The target was the ChsH2 rubredoxin-like zinc ribbon domain-containing protein from Archaea.

Target sequence: MNFESELSQGDFYIPECTECMKIVWPPSEFCNHCFGEVLLKKKVIEGKIIEFSRQGDAYFCLVEFEKEIRVMAKILKMPKIGQKVKISECGLINRNYFFHVV

Starting minibinder: QPPIFKINDIATLRDKDKTIEFKVIGLDVSGRISEVLAKIDDSDELYLLVQTEDGKLKLWNSIGELIAVAKYKNGDLEVIEQ

Predicted complex (target, then binder):
Amino acid sequence: MNFESELSQGDFYIPECTECMKIVWPPSEFCNHCFGEVLLKKKVIEGKIIEFSRQGDAYFCLVEFEKEIRVMAKILKMPKIGQKVKISECGLINRNYFFHVV
Amino acid sequence: QPPIFKINDIATLRDKDKTIEFKVIGLDVSGRISEVLAKIDDSDELYLLVQTEDGKLKLWNSIGELIAVAKYKNGDLEVIEQ
């Protein structure tokens, strides 16, 4: 299961080491802690906004998933710090990850 | 605390002899100092620059990696931690 392939289909899976159970971020096939195999076992939808900034009529924000993973995402309405959000769309554009949240 | 930059400014991150240039494309809303930066290169990568309570500036990339901790000096961002 390839992380970027799943992301391109709109599915955000958490890479997790099967040996030490640590989240592996950025994604990799092997755990950089114990060299265990990394699998995509858990699909994640809900996260929490920890920072944001306005761009035109929208906002870019740093969204935290599983208390460990942070990604930049776009949201249309002005958010609040700590606000729970859900992924509405994700994938790759020009080899860069993108996330839209609501 | 006022914005450091204006829309379309060039923000330069300086780490000793190395520099990375960004275009400021987004600015803070009331009560926080943060900017959305677009790296000036072939990638069009976006970054979020956020001032922390101790006055330092954290630069985050689009996958949530902390690229640098910097201070604002003379219009530039000087790296103080990596």

Every structure and outcome below reflects a computed view of the interface rather than a laboratory measurement.

## Mutant 1: E45→R

With E45→R present, the binder's hold on the target was predicted to stay about the same. This loop residue only grazed target N96, whether as glutamate or arginine. Reversing the charge made little difference, which suggested that charge mattered little here, and the parent was kept.

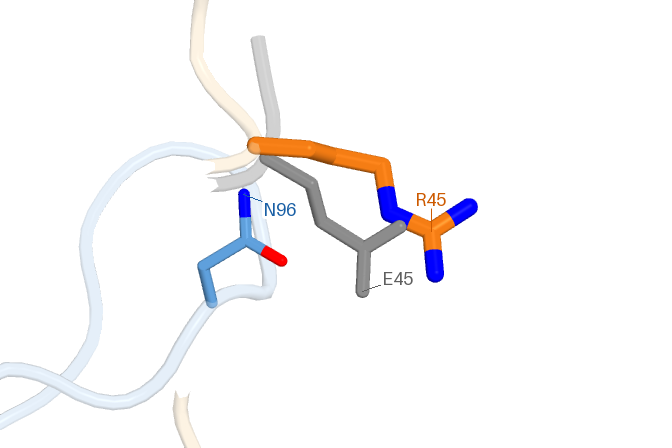
E45→R near target N96, with the old side chain in gray, the new one in orange and the target in blue. Only one of the repeated predictions is pictured each time, with dashes for its possible hydrogen bonds; some don't hold up in repeat predictions, and the text doesn't count them.

## Mutant 2: L27→V

After L27→V, the complex was predicted to form more readily. In the binder's second strand, valine kept the backbone-to-backbone hydrogen bond with target R54 but lost the bond to target S53, while binder L48 gained contact with target F60. Valine's β-branched side chain favors an extended backbone and may have steadied the strand pairing. This mutant became the parent.

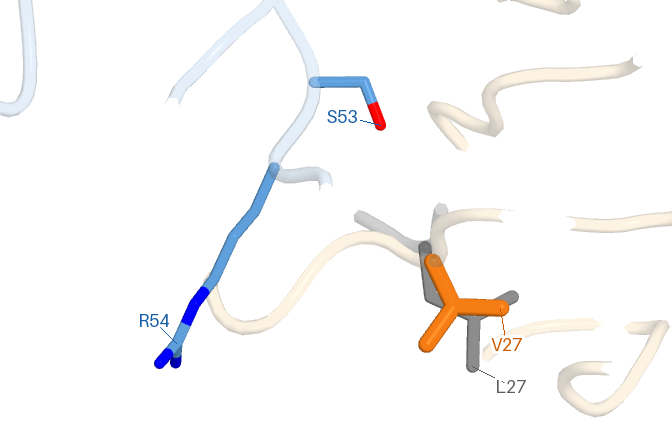
L27→V beside target S53 and R54.

## Mutant 3: N61→R

N61→R produced far weaker predicted binding. The parent's loop asparagine lay in light contact with target L62 and M72, whereas the mutant could not be placed reliably on the target. A long, charged side chain may have been hard to accommodate beside these hydrophobic residues.

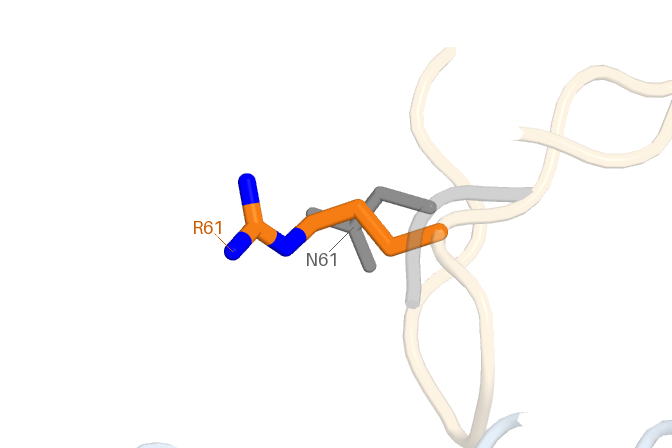
N61→R laid onto the parent's pose, with no target residue close enough to be drawn.

## Mutant 4: G26→L/N61→F/E65→I

G26→L/N61→F/E65→I was flagged in the predictions as binding far more loosely than the parent. Binder G26 had skimmed target S53, R54 and Q55, binder N61 had brushed target L62 and M72, and binder E65 had rested on target P26. No dependable binding mode emerged. Crowding at the former glycine was plausible, but the three edits could not be separated.

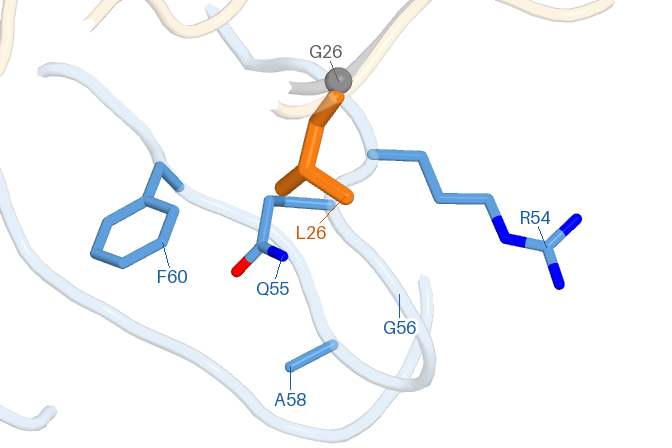
G26→L laid onto the parent's pose, near target R54, Q55, G56, A58 and F60.

## Mutant 5: E45→T

The E45→T edit seemed to hurt predicted binding. The faint contact with target N96 disappeared, as did the backbone hydrogen bond from binder S43 to that residue and the packing of binder L48 against target F60 and C61. Since arginine had been tolerated, threonine's short, branched shape was a likelier cause than the loss of negative charge.

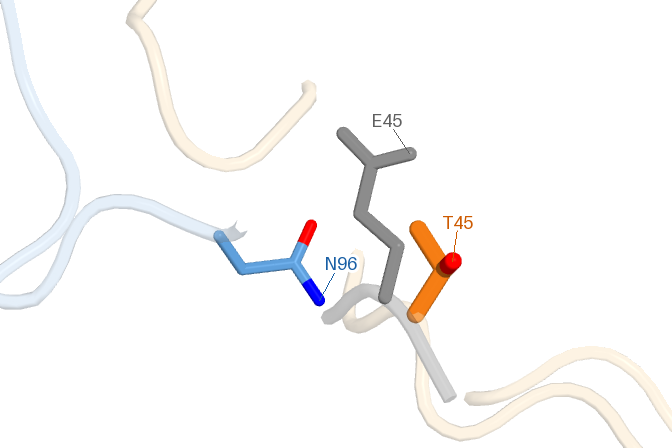
E45→T near target N96.

## Mutant 6: G26→V/E45→Q

The sequence containing G26→V/E45→Q was predicted to bind far more loosely. In the parent, G26 lay close along target S53 to Q55 and E45 grazed target N96; the mutant had no well-defined position on the target. This second setback involving G26 hinted that the paired strands left little room for a side chain, although neither replacement was tested alone.

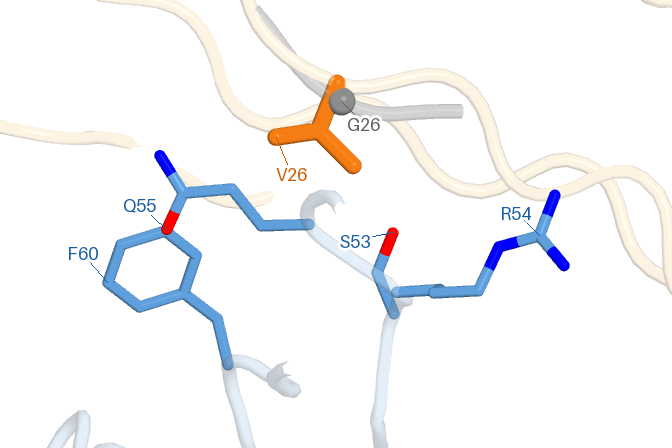
G26→V beside target S53, R54, Q55 and F60.

## Mutant 7: R32→F/I63→M/E65→A

With R32→F/I63→M/E65→A, the binder's hold was expected to loosen. Phenylalanine gave up the salt bridge to target E51, and alanine no longer reached target P26. Methionine lay against target W25, P26 and Y97 but lacked the parent's backbone hydrogen bond to W25. New contacts from binder D28 to target R54 and binder S34 to target S53 apparently did not compensate.

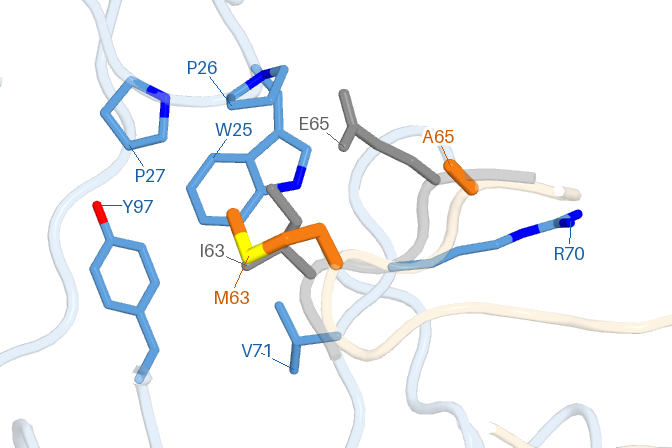
I63→M/E65→A among target W25, P26, P27, R70, V71 and Y97.

## Mutant 8: Y47→A/S62→D/G64→A

After Y47→A/S62→D/G64→A, the complex was predicted to form far less readily. Binder S62 and G64 had made backbone hydrogen bonds with target M72 and R70, respectively, and binder Y47 had lightly touched M72. The mutant's placement was uncertain. The loop may have needed glycine's conformational freedom, though the added charge or the lost aromatic ring could also have been responsible.

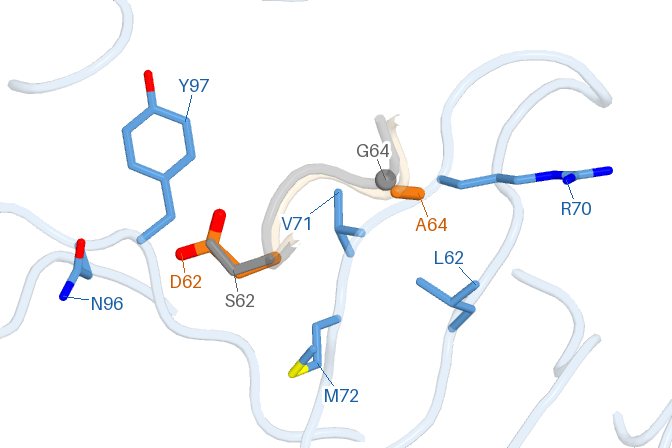
S62→D/G64→A laid onto the parent's pose, near target L62, R70, V71, M72, N96 and Y97.

## Mutant 9: R32→K/V36→Q/I63→V

R32→K/V36→Q/I63→V produced much weaker modelled binding. The edits touched three sites at once: the salt bridge to target E51, the packing against target S53 and F60, and the contacts with target W25, P26 and Y97. Polar glutamine may have suited the F60 ring poorly, but no trustworthy complex was available to identify the cause.

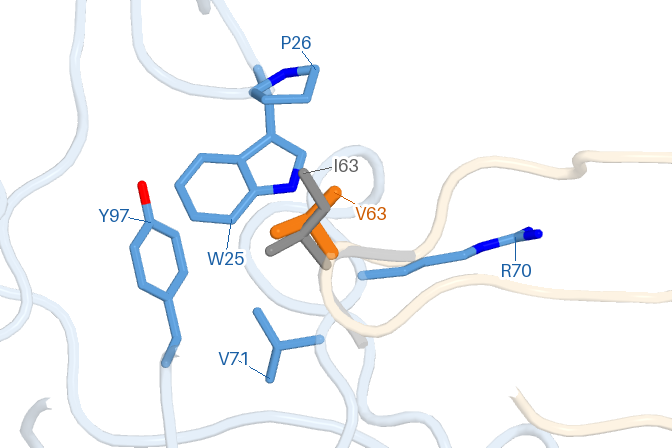
I63→V among target W25, P26, R70, V71 and Y97.

## Mutant 10: R32→M/I63→W

R32→M/I63→W was computed to bind more loosely than the parent. Tryptophan kept the backbone hydrogen bond to target W25 and spread across target W25, P26, P27 and Y97, while methionine made no lasting contact. As in mutant 7, gains at binder D28 and S34 accompanied loss of the salt bridge to target E51. That shared loss suggested a role for binder R32, although both mutants also replaced I63.

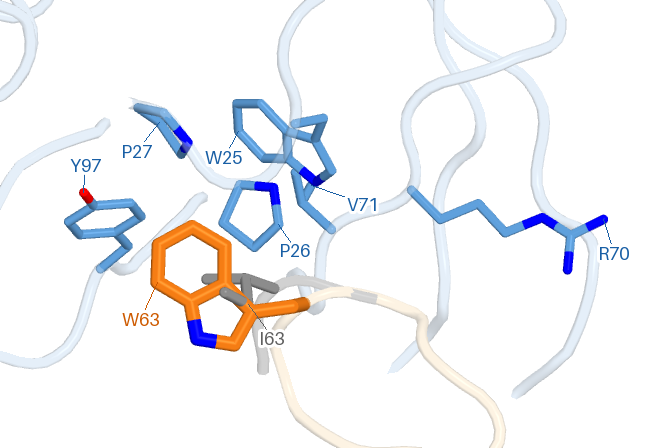
I63→W among target W25, P26, P27, R70, V71 and Y97.

## Mutant 11: E35→Y/V36→I

The E35→Y/V36→I pair seemed to help predicted binding greatly. In the third strand, position 35 went from grazing target S53 to hydrogen bonding with it through the backbone, and isoleucine kept valine's packing on target S53 and F60. Binder S34 gained a hydrogen bond to S53, and binder D28 met target R54. Binder L48 traded target F60 and C61 for E51, and binder S43 lost its bond to target N96.

Both new residues favor strands, and together they may have seated the sheet better around target S53. This mutant became the parent.

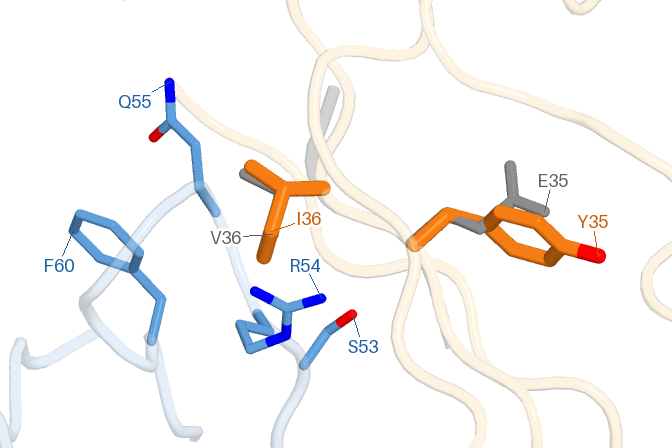
E35→Y/V36→I beside target S53, R54, Q55 and F60.

## Mutant 12: F22→Y/G31→E/S62→Q

The sequence containing F22→Y/G31→E/S62→Q was predicted to bind more tightly. Where glycine had made no lasting contact, binder E31 lay against target F52 and I81 and hydrogen bonded to the I81 backbone. Binder Q62 kept the backbone bond with target M72 and added packing against it, while position 22 stayed out of contact. Binder R32 also gained a bond to the backbone of target I50, and binder E65 settled against target P26. The longer loop side chains probably extended the interface, and all three edits passed into the new parent.

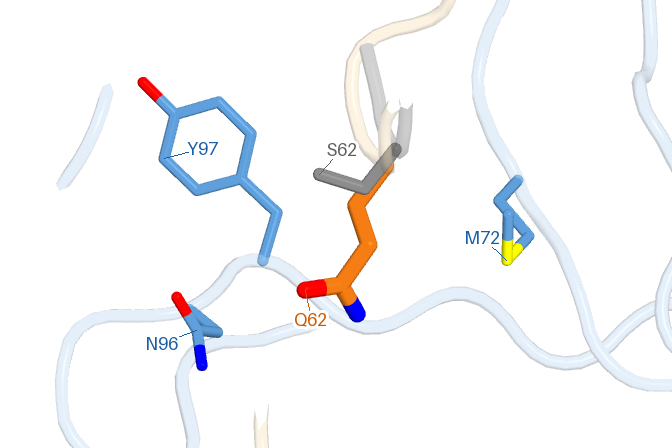
S62→Q beside target M72, N96 and Y97.

## Mutant 13: N61→Q/E65→D

With N61→Q/E65→D, the binder's hold was predicted to loosen sharply. Glutamine still only brushed target M72, and the shorter aspartate lost target P26. Although binder L48 gained contact with M72, binder Q62 stopped packing there and binder G64 lost its backbone bond with target R70. Two conservative edits thus appeared sufficient to unseat part of this loop.

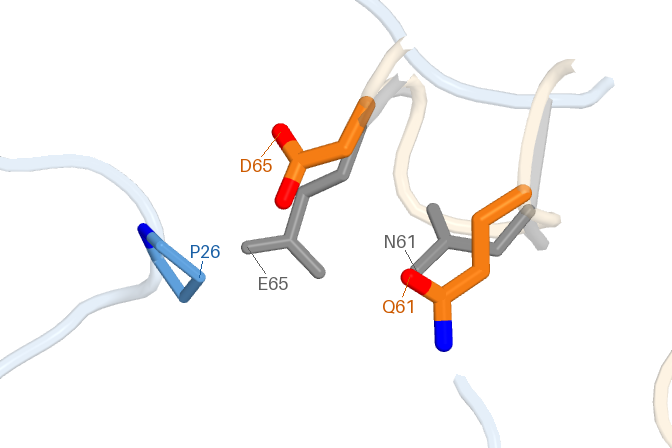
N61→Q/E65→D with target P26.

## Mutant 14: E45→Q/Q62→L

After E45→Q/Q62→L, the complex was expected to form about as readily as before. Glutamine grazed target N96 as glutamate had. Leucine preserved the backbone bond and packing with target M72 and also reached N96, without evident benefit. Position 62 seemed not to require a polar side chain, and the parent was retained.

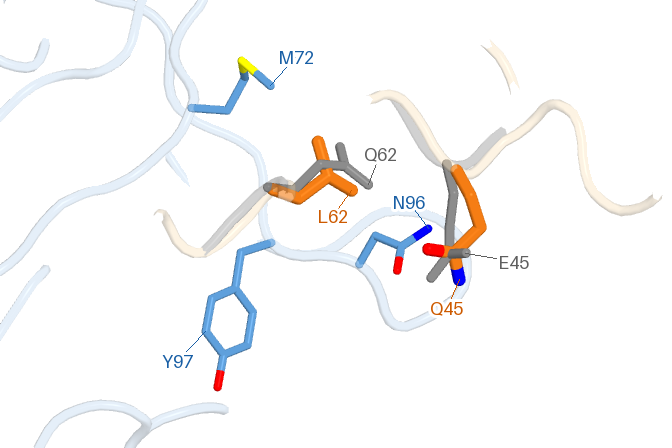
E45→Q/Q62→L near target M72, N96 and Y97.

## Mutant 15: Y35→H/I36→Y/L46→V

Y35→H/I36→Y/L46→V produced far weaker predicted binding. In the parent, Y35 bonded through its backbone to target S53, and I36 and L46 both pressed against target F60. The mutant found no convincing arrangement on the target. Enlarging one partner of F60 while shortening the other may have spoiled the fit, though histidine could have contributed.

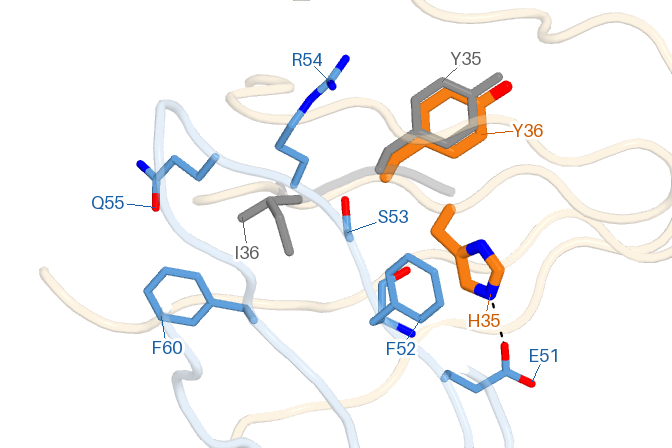
Y35→H/I36→Y beside target E51, F52, S53, R54, Q55 and F60.

## Mutant 16: L48→M/V50→M/Q62→L

The predictions flagged L48→M/V50→M/Q62→L as much looser than the parent. Binder M48 kept target E51 and F52 but exchanged target S53 for C61 and L62, while binder M50 stayed on E51. Binder I63 gained packing on target W25, but binder E31 lost target I81 and binder R32 lost its bond to target I50. The new leucine behaved as in mutant 14, so suspicion fell on the two fourth-strand methionines, which may have shifted the sheet.

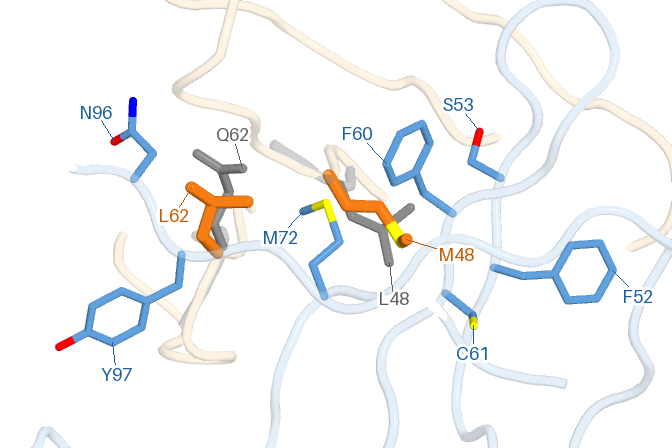
L48→M/Q62→L among target F52, S53, F60, C61, M72, N96 and Y97.

## Mutant 17: D28→L

The D28→L edit seemed to do little to predicted binding. Leucine added target F52 and Y59 to aspartate's contacts with target S53 and R54. However, binder V27 lost its backbone bond with R54, binder E31 left F52, and binder R32 lost its bond to target I50. Gains and losses may have cancelled, and the parent stood.

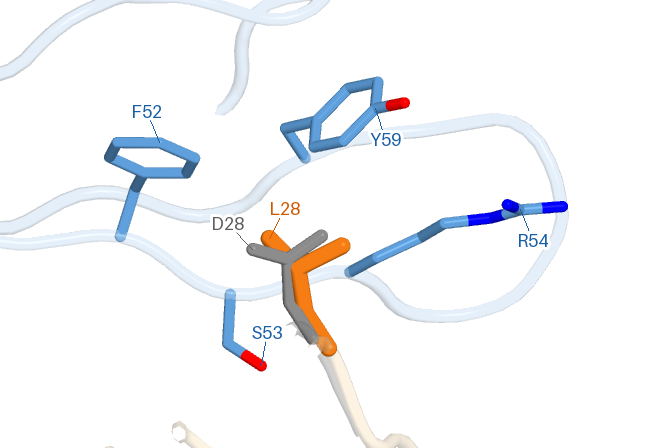
D28→L beside target F52, S53, R54 and Y59.

## Final design and target preferences

The best design was mutant 12, which carried F22→Y/L27→V/G31→E/E35→Y/V36→I/S62→Q and was predicted to bind far better than the starting minibinder.

Final sequence: QPPIFKINDIATLRDKDKTIEYKVIGVDVSERISYILAKIDDSDELYLLVQTEDGKLKLWNQIGELIAVAKYKNGDLEVIEQ

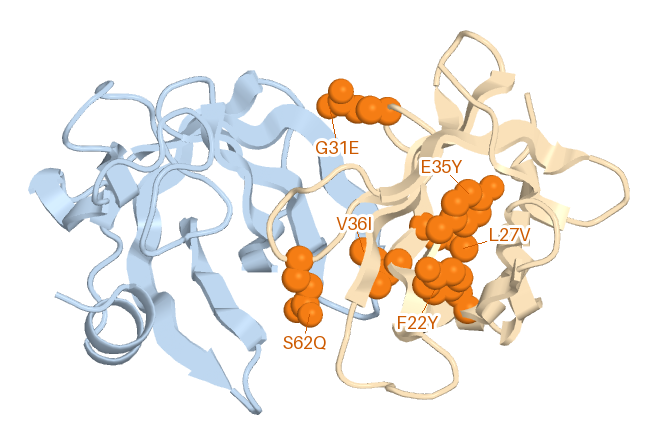
The final complex, with the target in pale blue, the binder in pale orange and side chains that differ from the start as orange spheres.

The predictions favored a binder that hydrogen bonded along the target strand from I50 to Q55, using V27, S34 and Y35. They favored medium-sized aliphatic side chains around it, with binder I36 and L46 on target F60, and binder L48 and V50 near target E51. In the adjoining loop, the preferred design had glutamate at 31 reaching target I81 and arginine at 32 pairing with target E51.

A second anchor joined the backbone of binder positions 62 and 64 to target M72 and R70, with binder W60 on target L62 and R70, and binder I63 and E65 on target P26. Glutamine or leucine suited binder position 62, and long polar side chains suited position 45.

The predictions disfavored arginine at 61 and threonine at 45. On the less direct evidence of combined edits, they also argued against replacing binder G26, G64 or R32, making even conservative changes at N61 and E65, and introducing polar or aromatic residues at 36 or methionines at 48 and 50. Extra hydrophobic contact brought no predicted gain when the anchoring hydrogen bonds or the salt bridge were lost.